A Minibinder for a Bet v I/Major Latex Protein Domain

Target sequence: MSSSLTGKMEGSVEIEAPAEAFHEMFLKRPHHISNACAHKVQGCDLHEGEFGKPGSIVCFRYFHDGKAKIAKDLVEAVDPKNNSFTLRLLEGDLLEEYKSFVATISASPKPNGKGSIVNWVFEYEKVHEGIGHPESLLEFLLGVSKDMGNHLTKP

Starting binder sequence: MERRWLSESSFRSFREFQRRMDARTAGMSKEESEAAQREGAAAQERILRDPDVDHDAALEALFAQ

The two are predicted to dock like this:
Amino acid sequence: MSSSLTGKMEGSVEIEAPAEAFHEMFLKRPHHISNACAHKVQGCDLHEGEFGKPGSIVCFRYFHDGKAKIAKDLVEAVDPKNNSFTLRLLEGDLLEEYKSFVATISASPKPNGKGSIVNWVFEYEKVHEGIGHPESLLEFLLGVSKDMGNHLTKP
Amino acid sequence: MERRWLSESSFRSFREFQRRMDARTAGMSKEESEAAQREGAAAQERILRDPDVDHDAALEALFAQ
Repeated sequence: MSSSLTGKMEGSVEIEAPAEAFHEMFLKRPHHISNACAHKVQGCDLHEGEFGKPGSIVCFRYFHDGKAKIAKDLVEAVDPKNNSFTLRLLEGDLLEEYKSFVATISASPKPNGKGSIVNWVFEYEKVHEGIGHPESLLEFLLGVSKDMGNHLTKP
Repeated sequence: MERRWLSESSFRSFREFQRRMDARTAGMSKEESEAAQREGAAAQERILRDPDVDHDAALEALFAQ
């Protein structure tokens, strides 16, 4: 029986950059994301392994909801064919609200062949029923994705 | 490809710094709290980017001010 605290949330945003370019930047060069949106994401640090490799552990430093936050994430489910990978939360500010949190990030070409659709799926378990769903975080990460898309398409 | 390492010690110091910032700003208005939090985050970023500084000592010194 799934817990009543278990949730799933999904959202997408259109960007003008190619799907592979977005995927490569987020997966293999996450320490460059701050070049696109320094006021949202200040950095990403490698804690274990190598950037872009399954089993690596990365720490994102970001400013959300009026506070500096950090997420230590395990990189999983790297799927280059579908420009998709998963970040599994190991430690960080989100654990104050969620016992578990997994984000799947994917990018796919738009049907017309110009630009991409970036999709985020959150799967999580709340620490208690008074915790809200991560709507603000999803909106924040869709905004980061849009900023990355704009950055990747500038000359 | 540039690599940046974040040790367990530095990760713990970041978390502790943020807990102390939350306590310091708890009685502030929303606008004042966000400004203080953003200033603290910028100072923290400068410390974490400097590989030659003792991160724990530098972060502690920020709270002594």

The target was a Bet v I/major latex protein domain-containing protein from malvids, and the binder had 65 residues. The site lay mainly on the target's strands, from Q42 to E48 and from C59 to K72, bordered by E91 to E96. There, the nonpolar C59, F63 and I70 lay among charged residues such as D45, R61 and K72. The binder met this surface with its N-terminal loop and first two helices.

All structures and outcomes described here were computed, and none was measured in an assay. Each variant was made from the current lead and compared with it, beginning with the starting design.

The replacement R12K, in the binder's first helix, was predicted to weaken binding. The arginine had made no steady contact with the target, and lysine preserved its charge, yet the variant could not be placed with confidence. The contacts did not explain the loss.

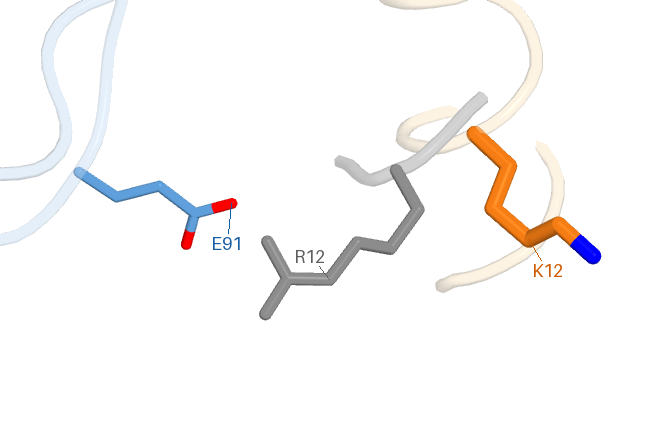
R12K is shown near target E91, with the old side chain in gray, the new one in orange and target residues in blue. Throughout, dashed lines are the polar contacts of just the one model drawn; a bond that most other predictions lack is treated as absent in the text.

In the modelled complex, the E8M variant bound less favorably than the current lead. The glutamate, also in the first helix, had rested against target H47, hydrogen-bonded to it and formed a salt bridge with K72, although it lay near the like charge of E91. With methionine, no reliable pose emerged, suggesting that the polar pairings were worth more than relief from that repulsion.

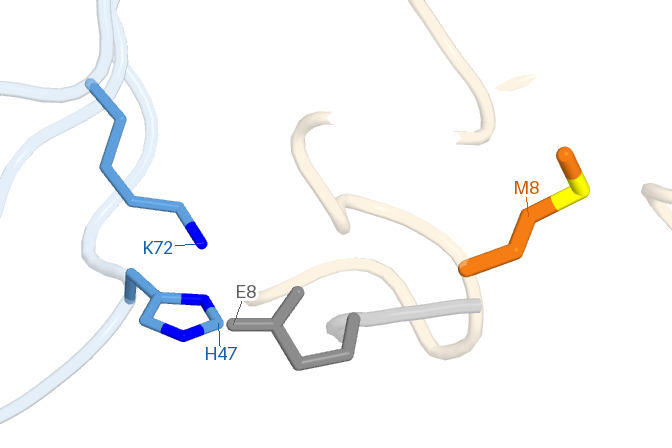
E8M is shown with target H47 and K72, the two designs superimposed.

F11G reduced predicted engagement of the target. The ring had projected from the first helix onto target I70, K72 and E91, whose side chains all offer nonpolar carbon. Glycine removed that cover and tends to destabilize helices, and either effect could explain why the variant's position was uncertain.

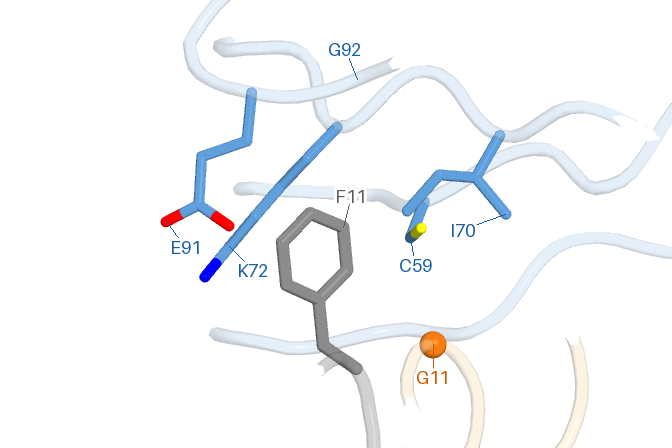
F11G is shown with target C59, I70, K72, E91 and G92.

With E45Y, computed affinity declined. This glutamate in the second helix had lain against target Q42 and formed a salt bridge with R61. The tyrosine variant had no dependable pose, plausibly because a bulky neutral ring could not replace the charge pairing.

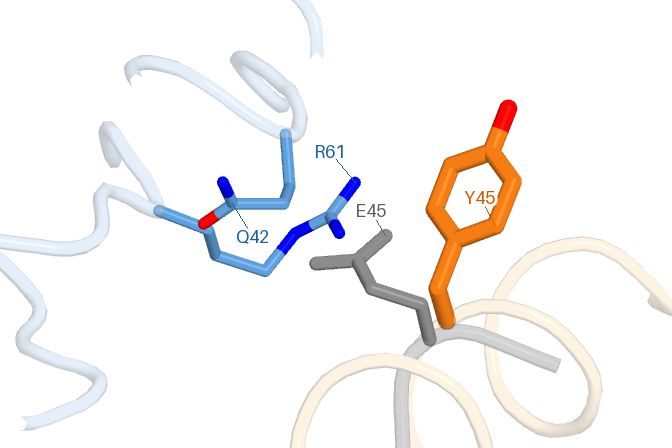
E45Y is shown with target Q42 and R61.

The R4T variant, modelled with the target, appeared to be a much stronger binder. In the N-terminal loop, the arginine had made a backbone-to-backbone hydrogen bond with target L46 but held a positive charge near R61. Threonine kept the bond, shed the charge and settled against target D45. Binder R3 also gained contact with target F51, while binder R12 came near the like charge of K72. Less repulsion and threonine's own fit probably both helped, and the variant became the current lead.

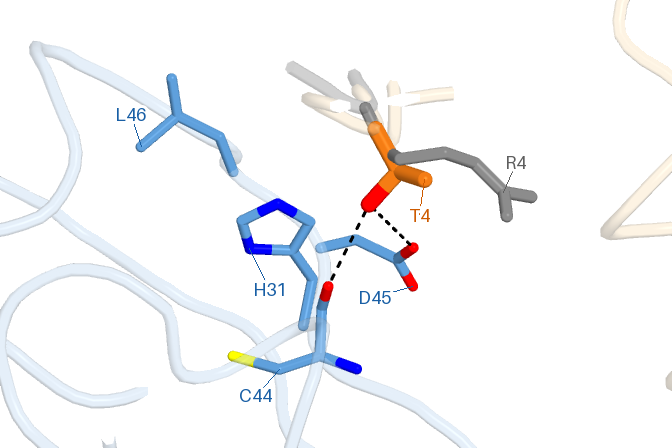
R4T is shown with target H31, C44, D45 and L46.

S10E was predicted to leave the design a better binder. Neither serine nor glutamate at this first-helix position touched the target steadily, and binder R3 lost its contacts with target L46 and F51. The contacts therefore offered no reason for the gain. S10E was carried forward with R4T.

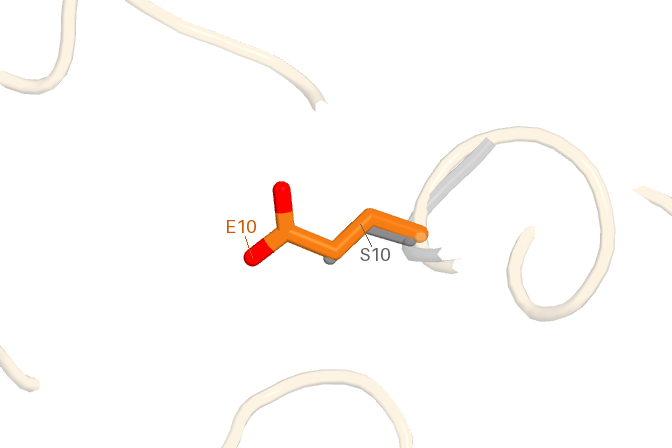
S10E is shown with no target residue close enough to be drawn.

E45Q made predicted binding much weaker. Glutamine hydrogen-bonded to the backbone of target Q42 but gave up the salt bridge with R61. Binder E34 also lost contact with target F63, and binder L48 with R61. Since glutamine is nearly the same shape as glutamate, the result pointed to the negative charge as the important feature.

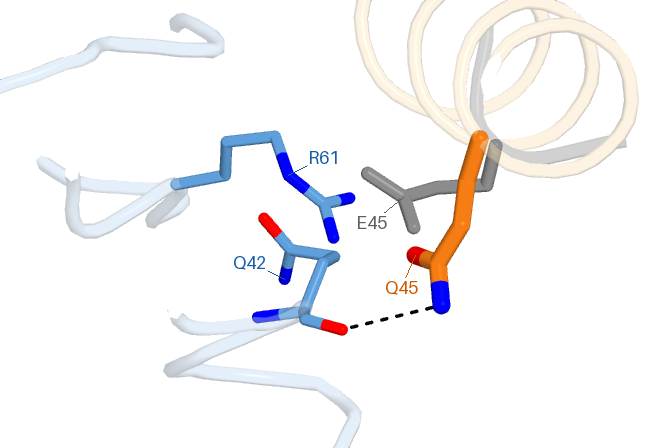
E45Q is shown with target Q42 and R61.

In the computed complex, the W5L variant bound less favorably than the current lead. The loop tryptophan had spread across target L46, H47 and E48, whereas leucine reached only L46. A new hydrogen bond from binder Q18 to target D93 apparently did not make up for the broad ring's coverage of the strand.

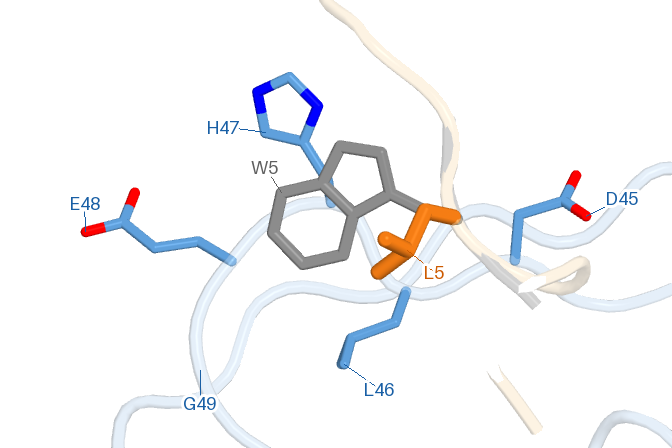
W5L is shown with target D45 through G49.

Together, L6M and Q44M improved predicted engagement. In the loop, methionine kept leucine's contacts with target D45 and C59 and its backbone hydrogen bonds to L46 and H47, and it also reached I70. In the second helix, Q44 had only grazed target A68, and M44 made no steady contact. Binder Q18 gained a hydrogen bond to target D93 but lost contact with A68, and binder R15 left I70. The longer reach of M6 was a plausible benefit, but neither replacement was tested alone. Both entered the current lead.

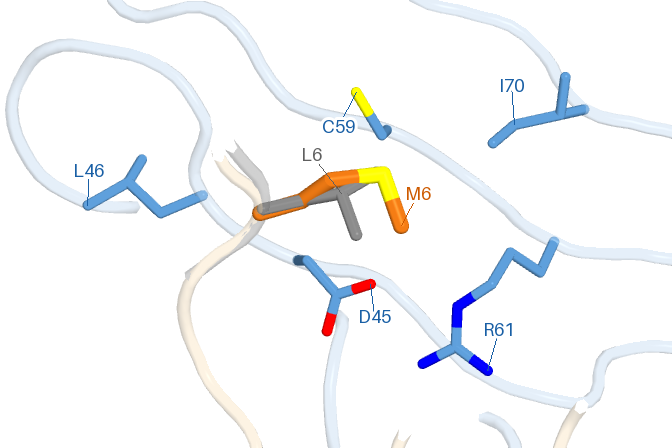
L6M is shown with target D45, L46, C59, R61 and I70.

With F17V and E45G combined, computed affinity fell sharply. The first-helix phenylalanine had rested on target A68, and the glutamate had engaged Q42 and R61. Neither smaller residue held a steady contact. The pose shifted, separating binder F14 from target K69 and binder E34 from F63. The lost salt bridge fitted the earlier results at position 45, but the cost could not be divided between the replacements.

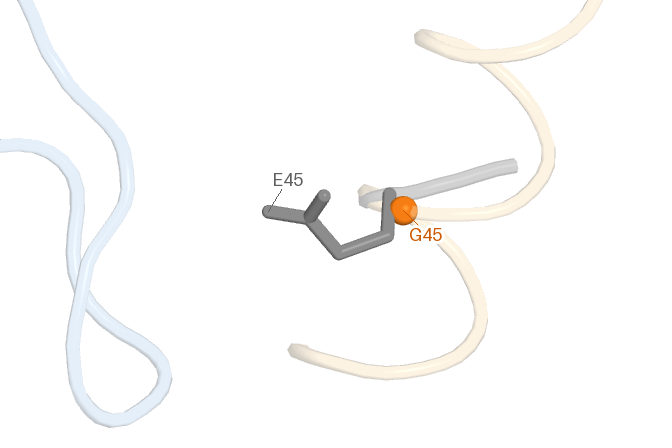
E45G is shown with the two designs superimposed and no target residue close enough to be drawn.

The modelled F14H variant appeared to be a far weaker binder. From the first helix, phenylalanine had covered target R61, K69 and I70, while histidine retained R61 and I70 but missed K69. The smaller, more polar ring was probably a poorer match for isoleucine and the hydrocarbon stems of the basic side chains.

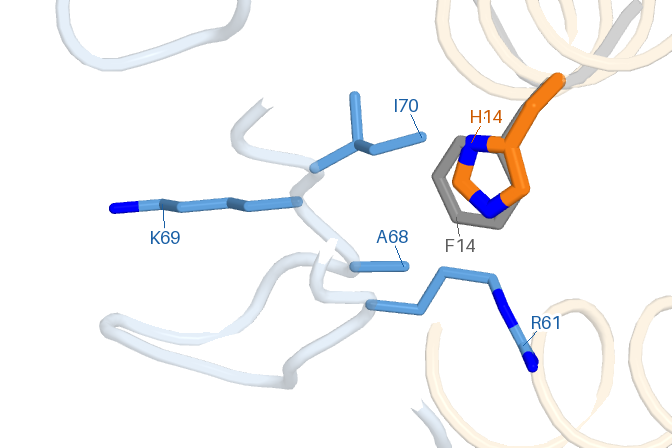
F14H is shown with target R61, A68, K69 and I70.

R49Q was predicted to leave the design a much poorer binder. The second-helix arginine had hydrogen-bonded to the backbone of target Q42, despite lying near the positive R61. The glutamine variant could not be positioned reliably, so it remained unclear whether losing that bond was the cause.

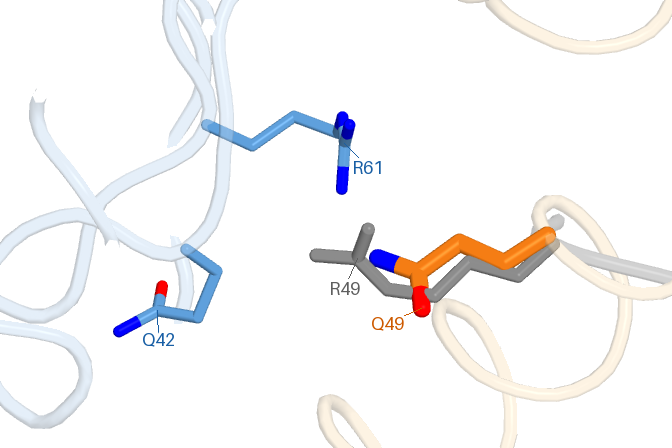
R49Q is shown with target Q42 and R61, the two designs superimposed.

F11W made predicted binding far weaker. Phenylalanine had fitted against target C59, I70, K72 and E91. The variant took a different pose, in which tryptophan lay against target Q42, R61, Y62, F63 and A68 and hydrogen-bonded to the backbone of K69. The larger ring may not have fitted the original space. Together with F11G, this suggested a narrow tolerance for size.

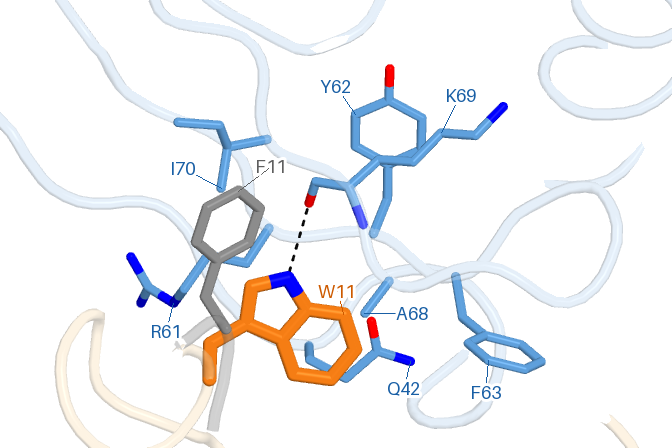
F11W is shown with target Q42, R61 to F63 and A68 to I70, the two designs superimposed.

In the modelled complex, the E60R variant bound much less favorably than the current lead. The glutamate lay in the third helix without steady target contact, yet reversing its charge left no trustworthy pose. An effect on the binder's fold or overall charge was possible, but the contacts gave no explanation.

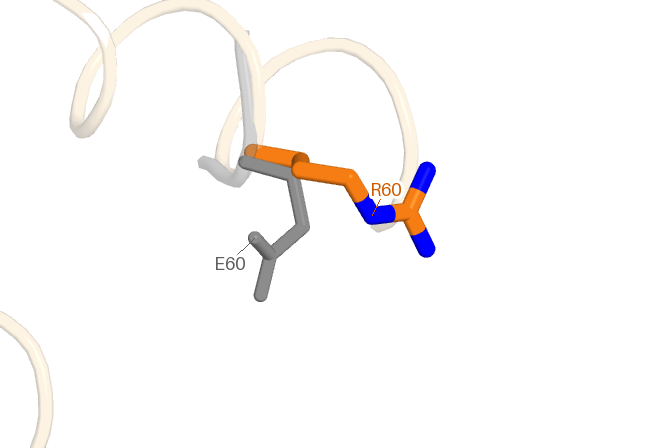
E60R is shown with the two designs superimposed and no target residue close enough to be drawn.

E8M combined with L48V greatly reduced predicted engagement. Binder residue 8 exchanged its salt bridge with target K72 for contact with R61. In the second helix, leucine had leaned on R61, whereas valine only brushed target A38, H39 and Q42. The pose shifted, binder T4 and M6 lost their backbone bonds to target L46, and binder W5 left E48. E8M alone had been unfavorable in the starting design, so the part played by L48V was unresolved.

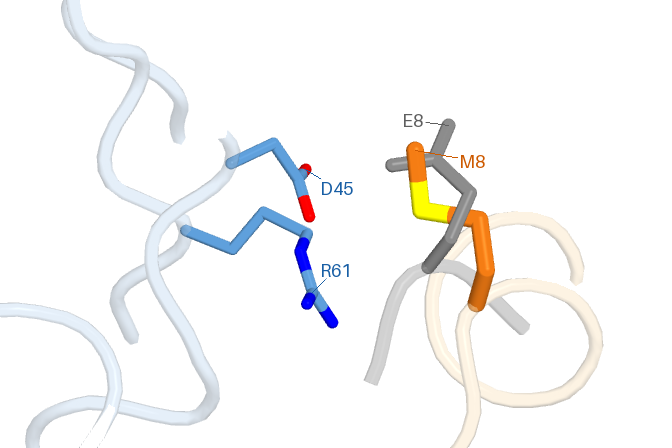
E8M is shown with target D45 and R61, the two designs superimposed.

With E45R, computed affinity declined. The salt bridge to target R61 gave way to two neighboring positive charges. Binder R3 regained target L46 and F51, but binder W5, F14 and A41 lost contact with E48, K69 and F63, respectively. Like the other replacements here, arginine probably suffered from being unable to pair with R61.

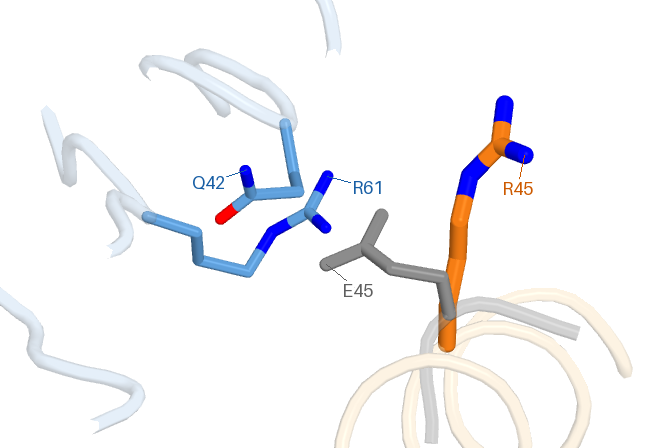
E45R is shown with target Q42 and R61.

The T4A variant, as modelled, appeared to be a far weaker binder. In the current lead, threonine touched target H31 and made the backbone bond to L46. Alanine left the pose in doubt, so the absence of a positive charge was apparently not enough. Threonine's branched side chain may have supplied useful contact and favored an extended backbone beside the target strand.

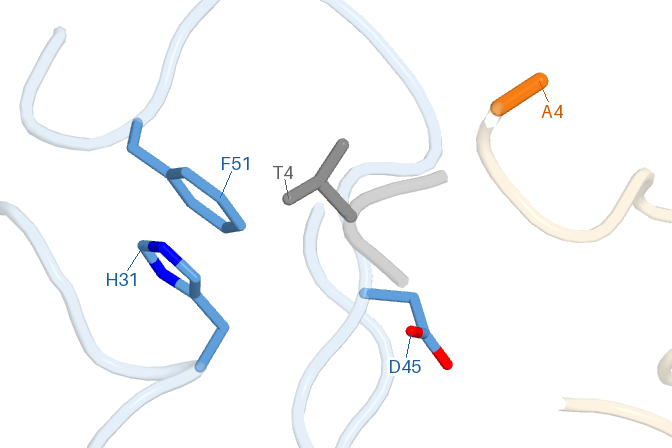
T4A is shown with target H31, D45 and F51, the two designs superimposed.

R12L was predicted to leave the design a much poorer binder. Although R12 had begun without steady contact, in the current lead it formed a salt bridge with target E91. Leucine made no lasting contact, and the binder adopted a different pose. The lost bridge may have contributed, but it could not account for the earlier result with lysine.

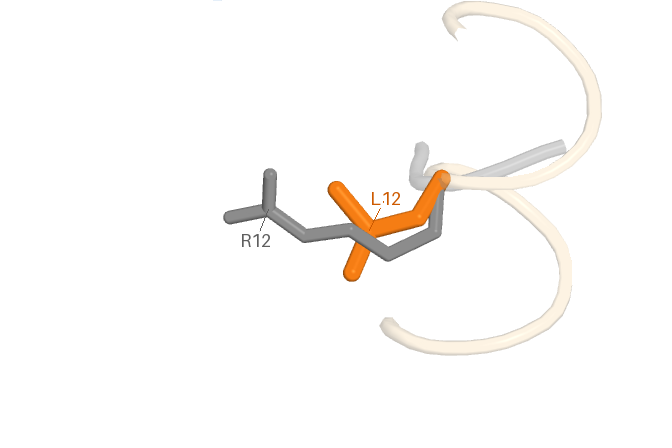
R12L is shown with the two designs superimposed and no target residue close enough to be drawn.

M6R and R49M together left predicted binding about the same. Arginine at position 6 kept the backbone bonds to target L46 and H47 and formed a salt bridge with D45, but lost C59 and I70 and lay near the like charge of R61. Methionine at 49 gave up the bond to target Q42, removed a positive charge near R61 and touched that residue only lightly. Binder T4 gained target F51 and binder R15 regained I70, while binder F14 lost K69. Gains and losses may have cancelled, and neither replacement was retained.

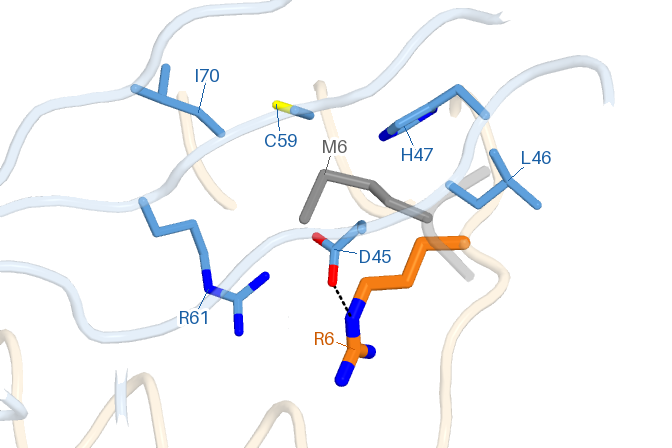
M6R is shown with target D45, L46, H47, C59, R61 and I70.

The best design overall carried R4T, L6M, S10E and Q44M. It was predicted to bind far better than the starting design, and its interface was modelled with confidence.

Final binder sequence: MERTWMSESEFRSFREFQRRMDARTAGMSKEESEAAQREGAAAMERILRDPDVDHDAALEALFAQ

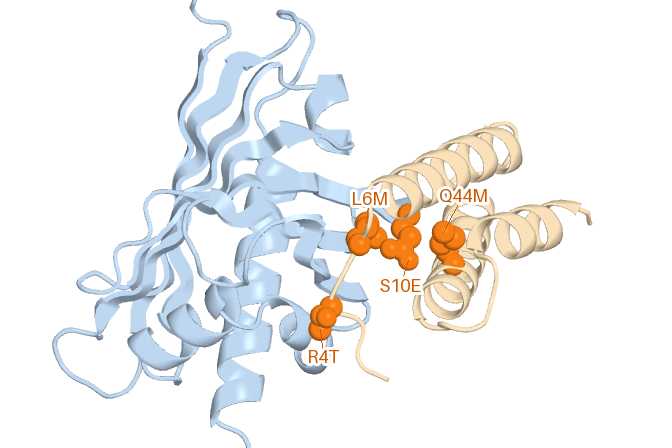
The final complex is shown with the target in pale blue, the binder in pale orange and the side chains that differ from the start as orange spheres.

For this target, the predictions favored a binder loop hydrogen-bonded through its backbone to the strand at L46 and H47, with threonine at position 4 and a broad tryptophan at 5. Methionine at 6 reached target C59 and I70, although its benefit was seen only alongside Q44M and it could be exchanged for arginine alongside R49M. On the first helix, they favored phenylalanines at 11 and 14 over the surface around target I70. Around these rings they favored complementary charges: binder E45 against target R61, E8 against K72, and R12 near E91. Glutamate at 10 and 60 was also preferred, for reasons the contacts did not reveal.

The predictions disfavored neutralizing or reversing the charge at binder position 45, methionine at 8, arginine or alanine at 4, lysine or leucine at 12, and glutamine at 49. They also argued against trimming the ring at 5, making the one at 14 more polar, and either removing or enlarging the one at 11.